Mutating a minibinder against a halobacterial plasmid stabilization protein

The target was a plasmid stabilization protein from Halobacteria.

Target sequence: MSQVSRRAYLSRSVLAVVGFVGLSGCSGAPEANSGTTETDGETPTATVSVGPDGEFVFTPGTDEPLTITAGTEVTFVWESDNHNIVVGNQPEGANWEGTPGDESELYDEGYTYEHTFDVPGEYHYWCEPHKSVGMIADIVVEA

Starting binder sequence: AKKAAKKKKKKKKKGGKLTADDYDEVYDDFIEELEAEGQEYNPDGRVTNPETRRINQKILKKVVAKYLAAKA

Folding the sequences together gives this model.
Amino acid sequence: MSQVSRRAYLSRSVLAVVGFVGLSGCSGAPEANSGTTETDGETPTATVSVGPDGEFVFTPGTDEPLTITAGTEVTFVWESDNHNIVVGNQPEGANWEGTPGDESELYDEGYTYEHTFDVPGEYHYWCEPHKSVGMIADIVVEA
Amino acid sequence: AKKAAKKKKKKKKKGGKLTADDYDEVYDDFIEELEAEGQEYNPDGRVTNPETRRINQKILKKVVAKYLAAKA
């Protein structure tokens, strides 16, 4: 059962989130609009496309962070095959586990996954098999 | 024998496309191809330039397609 070195190989990148704070100012693509951010009054919601058009990205999330308020339920919608959500850095008190299973469990087009982000802070996550080609993303949860 | 330890071994067949183990094998070739095309391997995914990201993803897709063809 301890064949972890194979799967850990894909996640060998040390989670040294140390120098990540310098990312502010990354504003390139207005295309990934977050028009799903509704007016308040009810539980706020947002939608993230996972691998749209077969591109290895989270939209929004990869090109620019998804910014939401605490209590927002985010629905991740798989638009292509072979993706998962593996969680790296997250705020103290947050317990986001990503998709079910470990980093070897992949999901295909049509899968949906929901999570409500209650703890303010920054969340960093990725798709394990596509991490090294930039399928990484951030969510910023504001109080 | 096939009850507890093996019950989960076959769960990876649900994707039908590629498993994590398949990607482990693909990545050796992917890294070689990256270097041949003048790209760097970024295990942390710090490919913040969208153009570089697209190039790297095309390379991975090419290597995956080759792997799938050989596997079939």

Every structure and outcome here reflects a computed picture of the interface, and none was measured in a lab.

1. The first variant made the mutation P50K in the starting binder, which served as the template (the best design so far). P50, in helix 2, only grazed the target's D63. In this binder, P50K was predicted to have essentially no effect on binding, and it was not kept. The lysine formed a salt bridge with D63, while the binder's R53 lost its packing against the target's T62, so gain and loss may have cancelled.

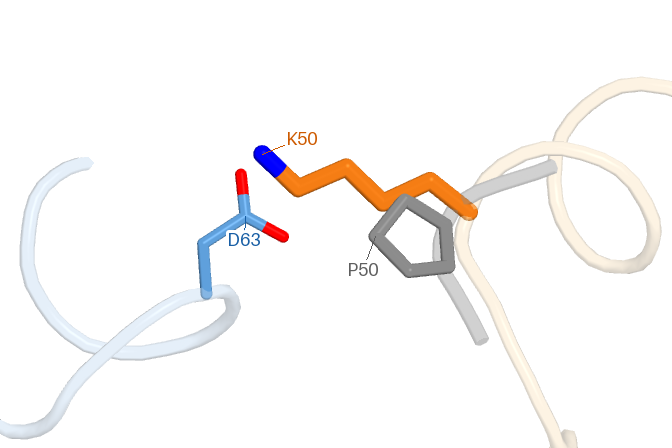
P50K beside the target's D63, with the old side chain in gray, the new one in orange and the target residue in blue. Throughout, dashed lines are the polar contacts of just the one model drawn; only those that persist from model to model count as bonds in the text.

2. Y23V replaced a helix 1 tyrosine that rested on the target's P129 and hydrogen-bonded to its H130. The prediction marked this mutation as strongly affinity-reducing. The binder could no longer be placed reliably on the target, probably because a short valine cannot cover the surface reached by an aromatic ring.

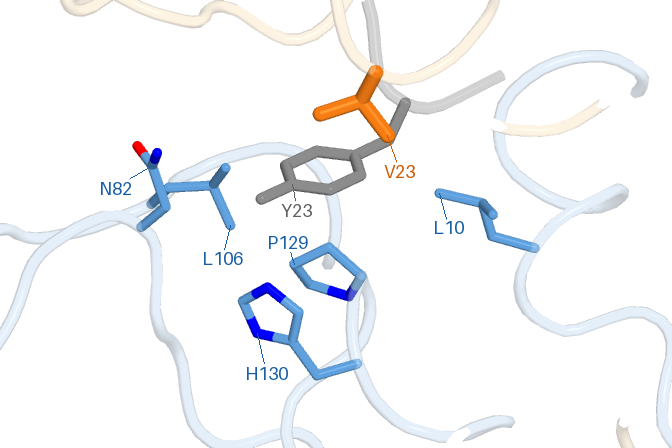
Y23V laid onto the template's pose, near the target's L10, N82, L106, P129 and H130.

3. D24M and Q57Y came together. D24, in helix 1, brushed the target's R6, Y9 and L10, while Q57, in helix 2, lay against the target's F56 and V133 and hydrogen-bonded to their backbones. The expected effect on affinity was severely detrimental, and no dependable pose emerged. A bulky tyrosine is unlikely to reproduce the bonds of glutamine's amide, though D24M may share the blame.

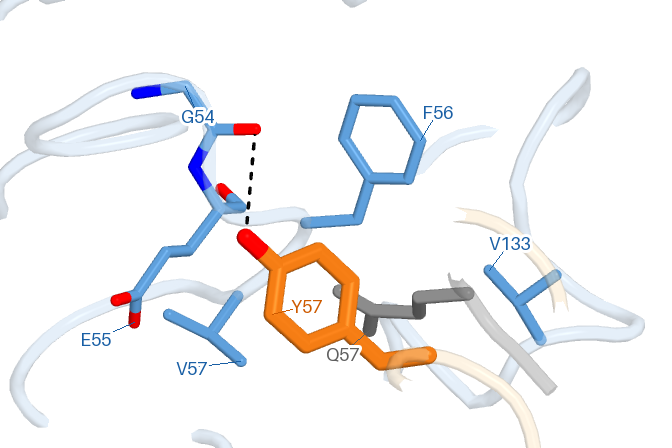
Q57Y among the target's G54, E55, F56, V57 and V133.

4. P43Q and D44W altered the loop between the helices, where P43 lightly touched the target's K131 and S132, and D44 its K131 and I136. By the prediction, the pair appeared to compromise binding. Neither new residue held a contact, and the binder shifted. Its L18 reached the target's N82 and its R46 the target's D138, but its Y27 and Y41 let go of the target's P129/S132 patch. The original loop may have helped position those tyrosines.

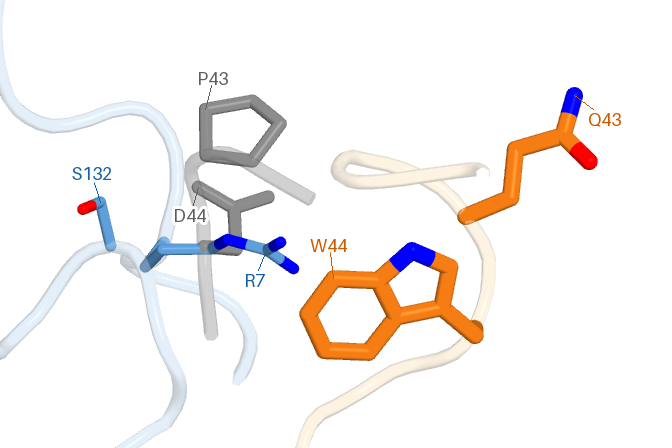
P43Q and D44W near the target's R7 and S132, with the template laid onto the new pose.

5. T48P changed a loop threonine that had no lasting contact with the target. As modelled, it left the binder better at binding, and this variant became the template. The proline made no lasting contact either, but the pose shifted and the binder's Y23 gained packing against the target's L106. Proline restricts the backbone, so it may have helped by setting the shape of the loop.

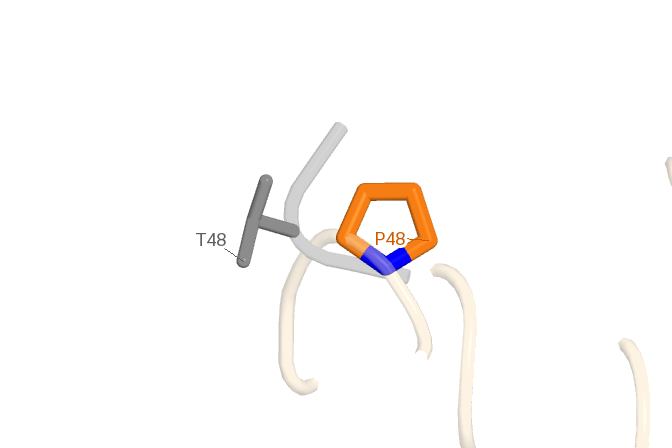
T48P, with the previous template laid onto the new pose and no target residue close enough to draw.

6. Y27E was combined with P50K. Y27, in helix 1, hydrogen-bonded to the target's S132 and the backbone of its P129, while P50 still only grazed the target's D63. Introduced together, the mutations were predicted to improve binding, and both joined the template. E27 kept just a faint contact with S132, and K50 packed against D63 and formed a salt bridge with it. That charge pairing is a tempting explanation, but P50K alone had been neutral in the starting binder, so neither mutation can take the credit by itself.

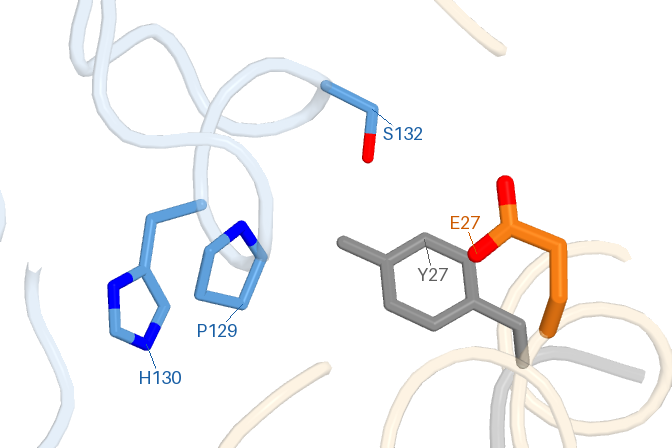
Y27E beside the target's P129, H130 and S132.

7. V47F and K61A were next. The loop residue V47 skimmed the target's S132, V133 and G134, while K61, in helix 2, lay against the target's F56 and hydrogen-bonded to the backbone of its G54. The computed verdict was affinity-reducing. F47 packed against the residues that valine had skimmed, but A61 held no contact. Elsewhere, the binder's E27 gained a hydrogen bond to S132 and its L60 reached F56, while its R53 left the target's V57. Losing the lysine's contacts plausibly outweighed the gains.

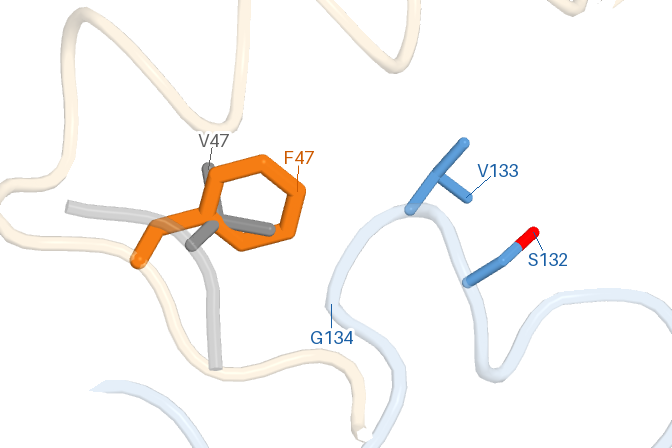
V47F next to the target's S132, V133 and G134.

8. F30L and R54M changed a helix 1 ring that sat on the target's V133 and a helix 2 arginine that formed a salt bridge with the target's E55. The predicted effect on affinity was detrimental. L30 still covered V133, but M54 hardly reached E55. The binder's K50 also lost packing against the target's D63, although its E27 and R53 gained contacts with the target's S132 and T62, respectively. The missing charge pair is a likely cause, but the smaller side chain at 30 could also have mattered.

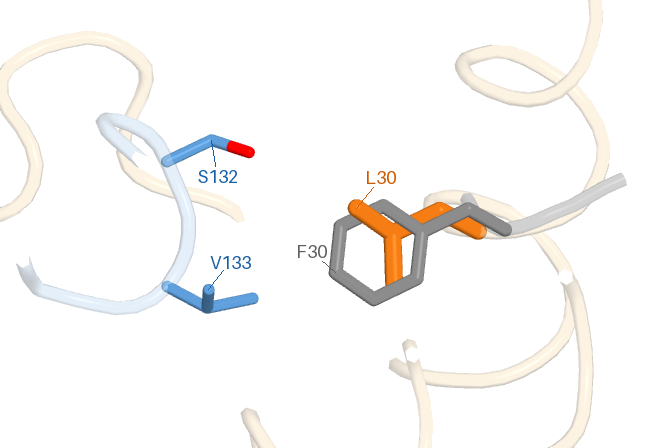
F30L beside the target's S132 and V133.

9. Q57H and K61L replaced the helix 2 residues that hydrogen-bonded to the target's backbone at G54, F56 and V133. According to the prediction, they compromised binding badly. H57 retained only packing against F56, and L61 made no stable contact. New packing by the binder's V47 and R53, on the target's G134 and V133, apparently could not replace the lost bonds. Exposed backbone in these target loops seems to suit long, flexible polar side chains.

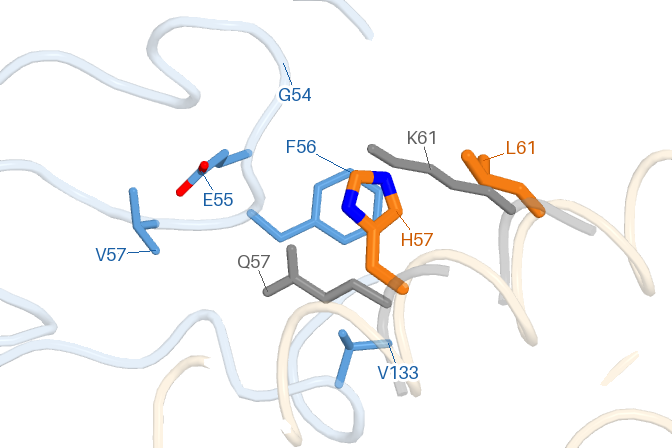
Q57H and K61L with the target's G54, E55, F56, V57 and V133.

10. R53W and R54L removed neighboring arginines from helix 2. R53 lay across the target's V57 and G134 and formed a salt bridge with its D63, while R54 paired with its E55. In the model, this left the binder far worse at binding, with no trustworthy pose. Neither replacement can complement an acidic side chain, and the rigid tryptophan may also have fitted poorly.

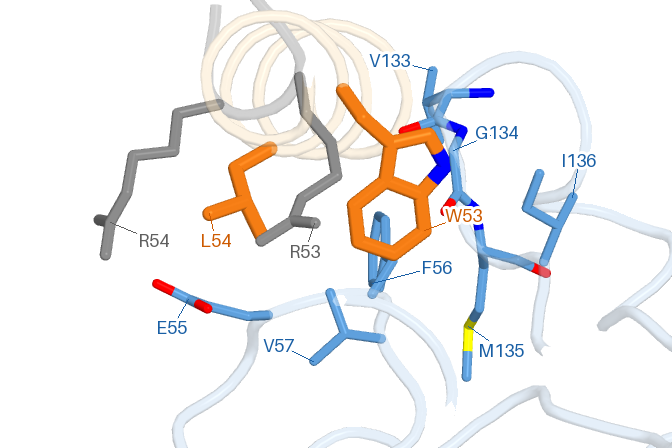
R53W and R54L laid onto the template's pose, near target residues including E55, V57 and G134.

11. K50M exchanged the lysine paired with the target's D63 for an uncharged side chain of similar length. In this template, it was predicted to impair binding greatly. M50 packed against the target's D63, E64 and P65, and the whole binder shifted. Its K17, L18 and Y23 found new partners in the target's D81 and F56, but Y23 lost the target's P129 and H130, and A20 lost the target's S104. Since proline had been tolerated here without a salt bridge, methionine may have done additional harm by favoring a different pose.

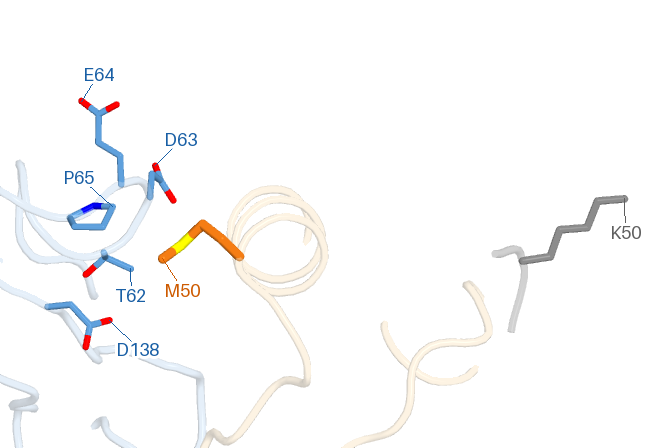
K50M near the target's T62, D63, E64, P65 and D138, with the template laid onto the new pose.

12. L18I and E27L changed a loop leucine that rested on the target's N82 and the glutamate that faintly touched its S132. The pair was computed to be strongly affinity-reducing. I18 only brushed the target's N82 and L106, and L27 had no persistent contact. Looser packing at 18 or the loss of a polar group at 27 may have contributed, but these small contact changes do not explain so large a drop.

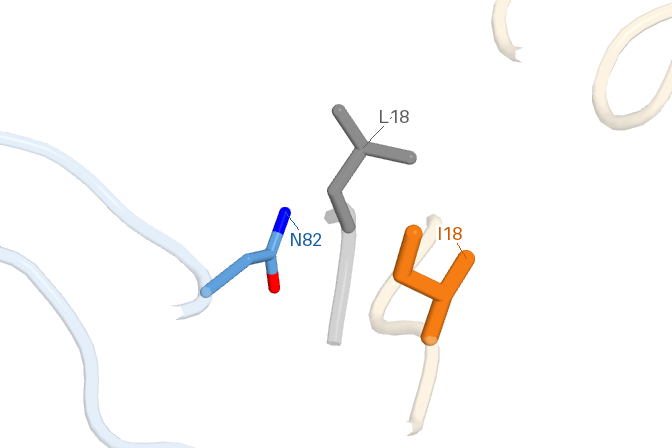
L18I beside the target's N82, with the template laid onto the new pose.

13. D44L replaced the loop aspartate that lightly touched the target's K131 and I136. The expected effect on affinity was detrimental. Leucine made the same glancing contacts, so these offer no explanation. As with the earlier variant containing D44W, the loop may have missed aspartate's charge or its ability to support a turn.

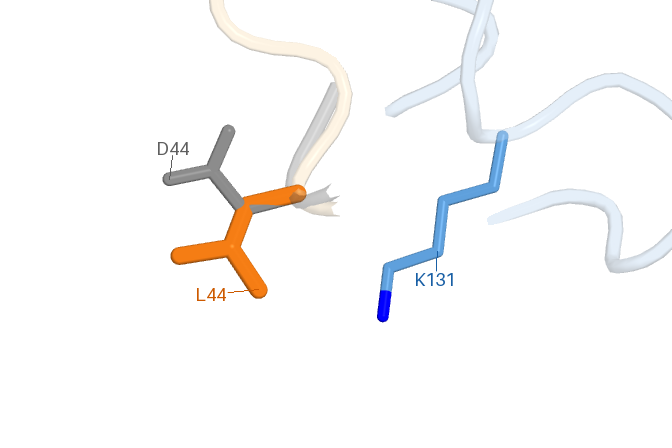
D44L near the target's K131.

14. V47L enlarged the loop valine that skimmed the target's S132, V133 and G134. By the prediction, it appeared to be neutral, and the template kept valine. L47 packed against V133 and the pose shifted. As in the variant containing V47F, extra packing from this position brought no overall gain.

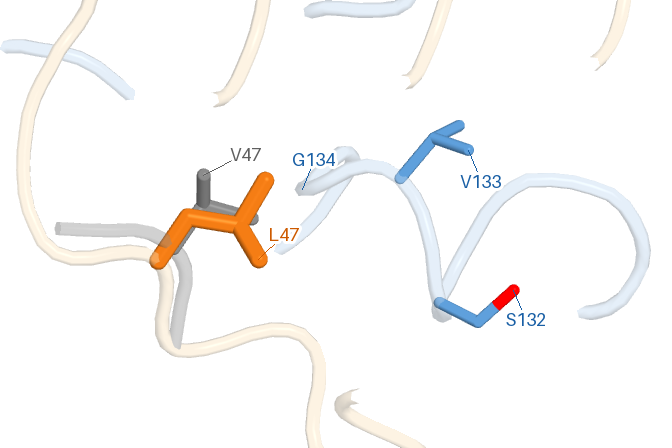
V47L next to the target's S132, V133 and G134.

15. G45A and R46V altered the same loop. G45 made glancing contact with the target's K131, S132, G134 and I136, and R46 with its H124 and I136. As modelled, the pair left the binder much worse at binding. Neither new residue stayed in touch with the target, and the pose moved, bringing the binder's Y23 against the target's N82. The loop may need a backbone shape that glycine allows or that branched valine resists.

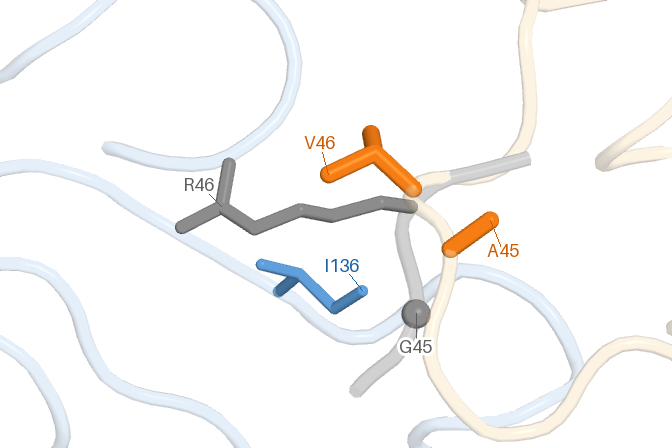
G45A and R46V near the target's I136, with the template laid onto the new pose.

16. F30Y and L60F changed a residue in each helix, both resting on the target's V133. Together they were predicted to improve binding, and both were kept. Y30 stayed on V133, while F60 spread across the target's F56, H130 and V133. The binder's Y23 traded its contacts with H130 for packing and a hydrogen bond with the target's N82, and its E27 gained a hydrogen bond to the target's S132. The larger ring at 60 plausibly filled this partly aromatic patch better, though neither mutation was tested alone.

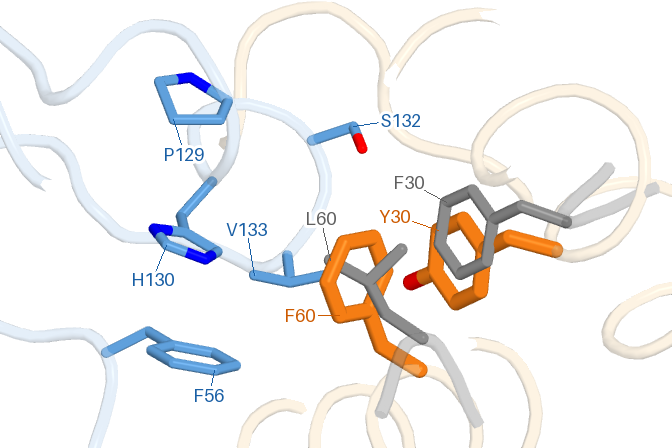
F30Y and L60F with the target's F56, P129, H130, S132 and V133.

This last variant was the best overall. It carried Y27E, F30Y, T48P, P50K and L60F, had a confidently modelled interface, and was predicted to bind far better than the starting binder.

Final binder sequence: AKKAAKKKKKKKKKGGKLTADDYDEVEDDYIEELEAEGQEYNPDGRVPNKETRRINQKIFKKVVAKYLAAKA

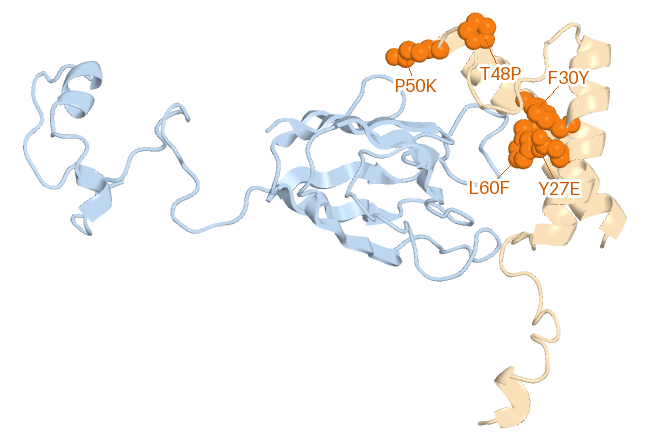
The final complex, with the target in pale blue, the binder in pale orange and the side chains that differ from the start as orange spheres.

Against this target, the predictions favored aromatic packing surrounded by specific polar contacts. The binder's Y30 and F60 covered the target's V133, with F60 extending to its F56 and H130, and the binder's Y23 lay against the target's N82, L106 and P129. Glutamine at binder position 57 and lysine at 61 supplied hydrogen bonds to the target's backbone. Positive side chains at 50, 53 and probably 54 suited the target's acidic D63 and E55, and a polar residue at 27 suited its S132. In the binder's connecting loop, the favored choice was proline at 48, with D44, G45 and R46 left alone.

The predictions argued against shrinking the binder's Y23 to valine or putting hydrophobic residues in place of its D44 or K50. Variants that replaced its Q57, K61, R53 or R54 also fared poorly, although those mutations were only tested in pairs. Added bulk at 47 showed no predicted benefit, and extra packing was generally a poor trade for the salt bridges and hydrogen bonds of helix 2.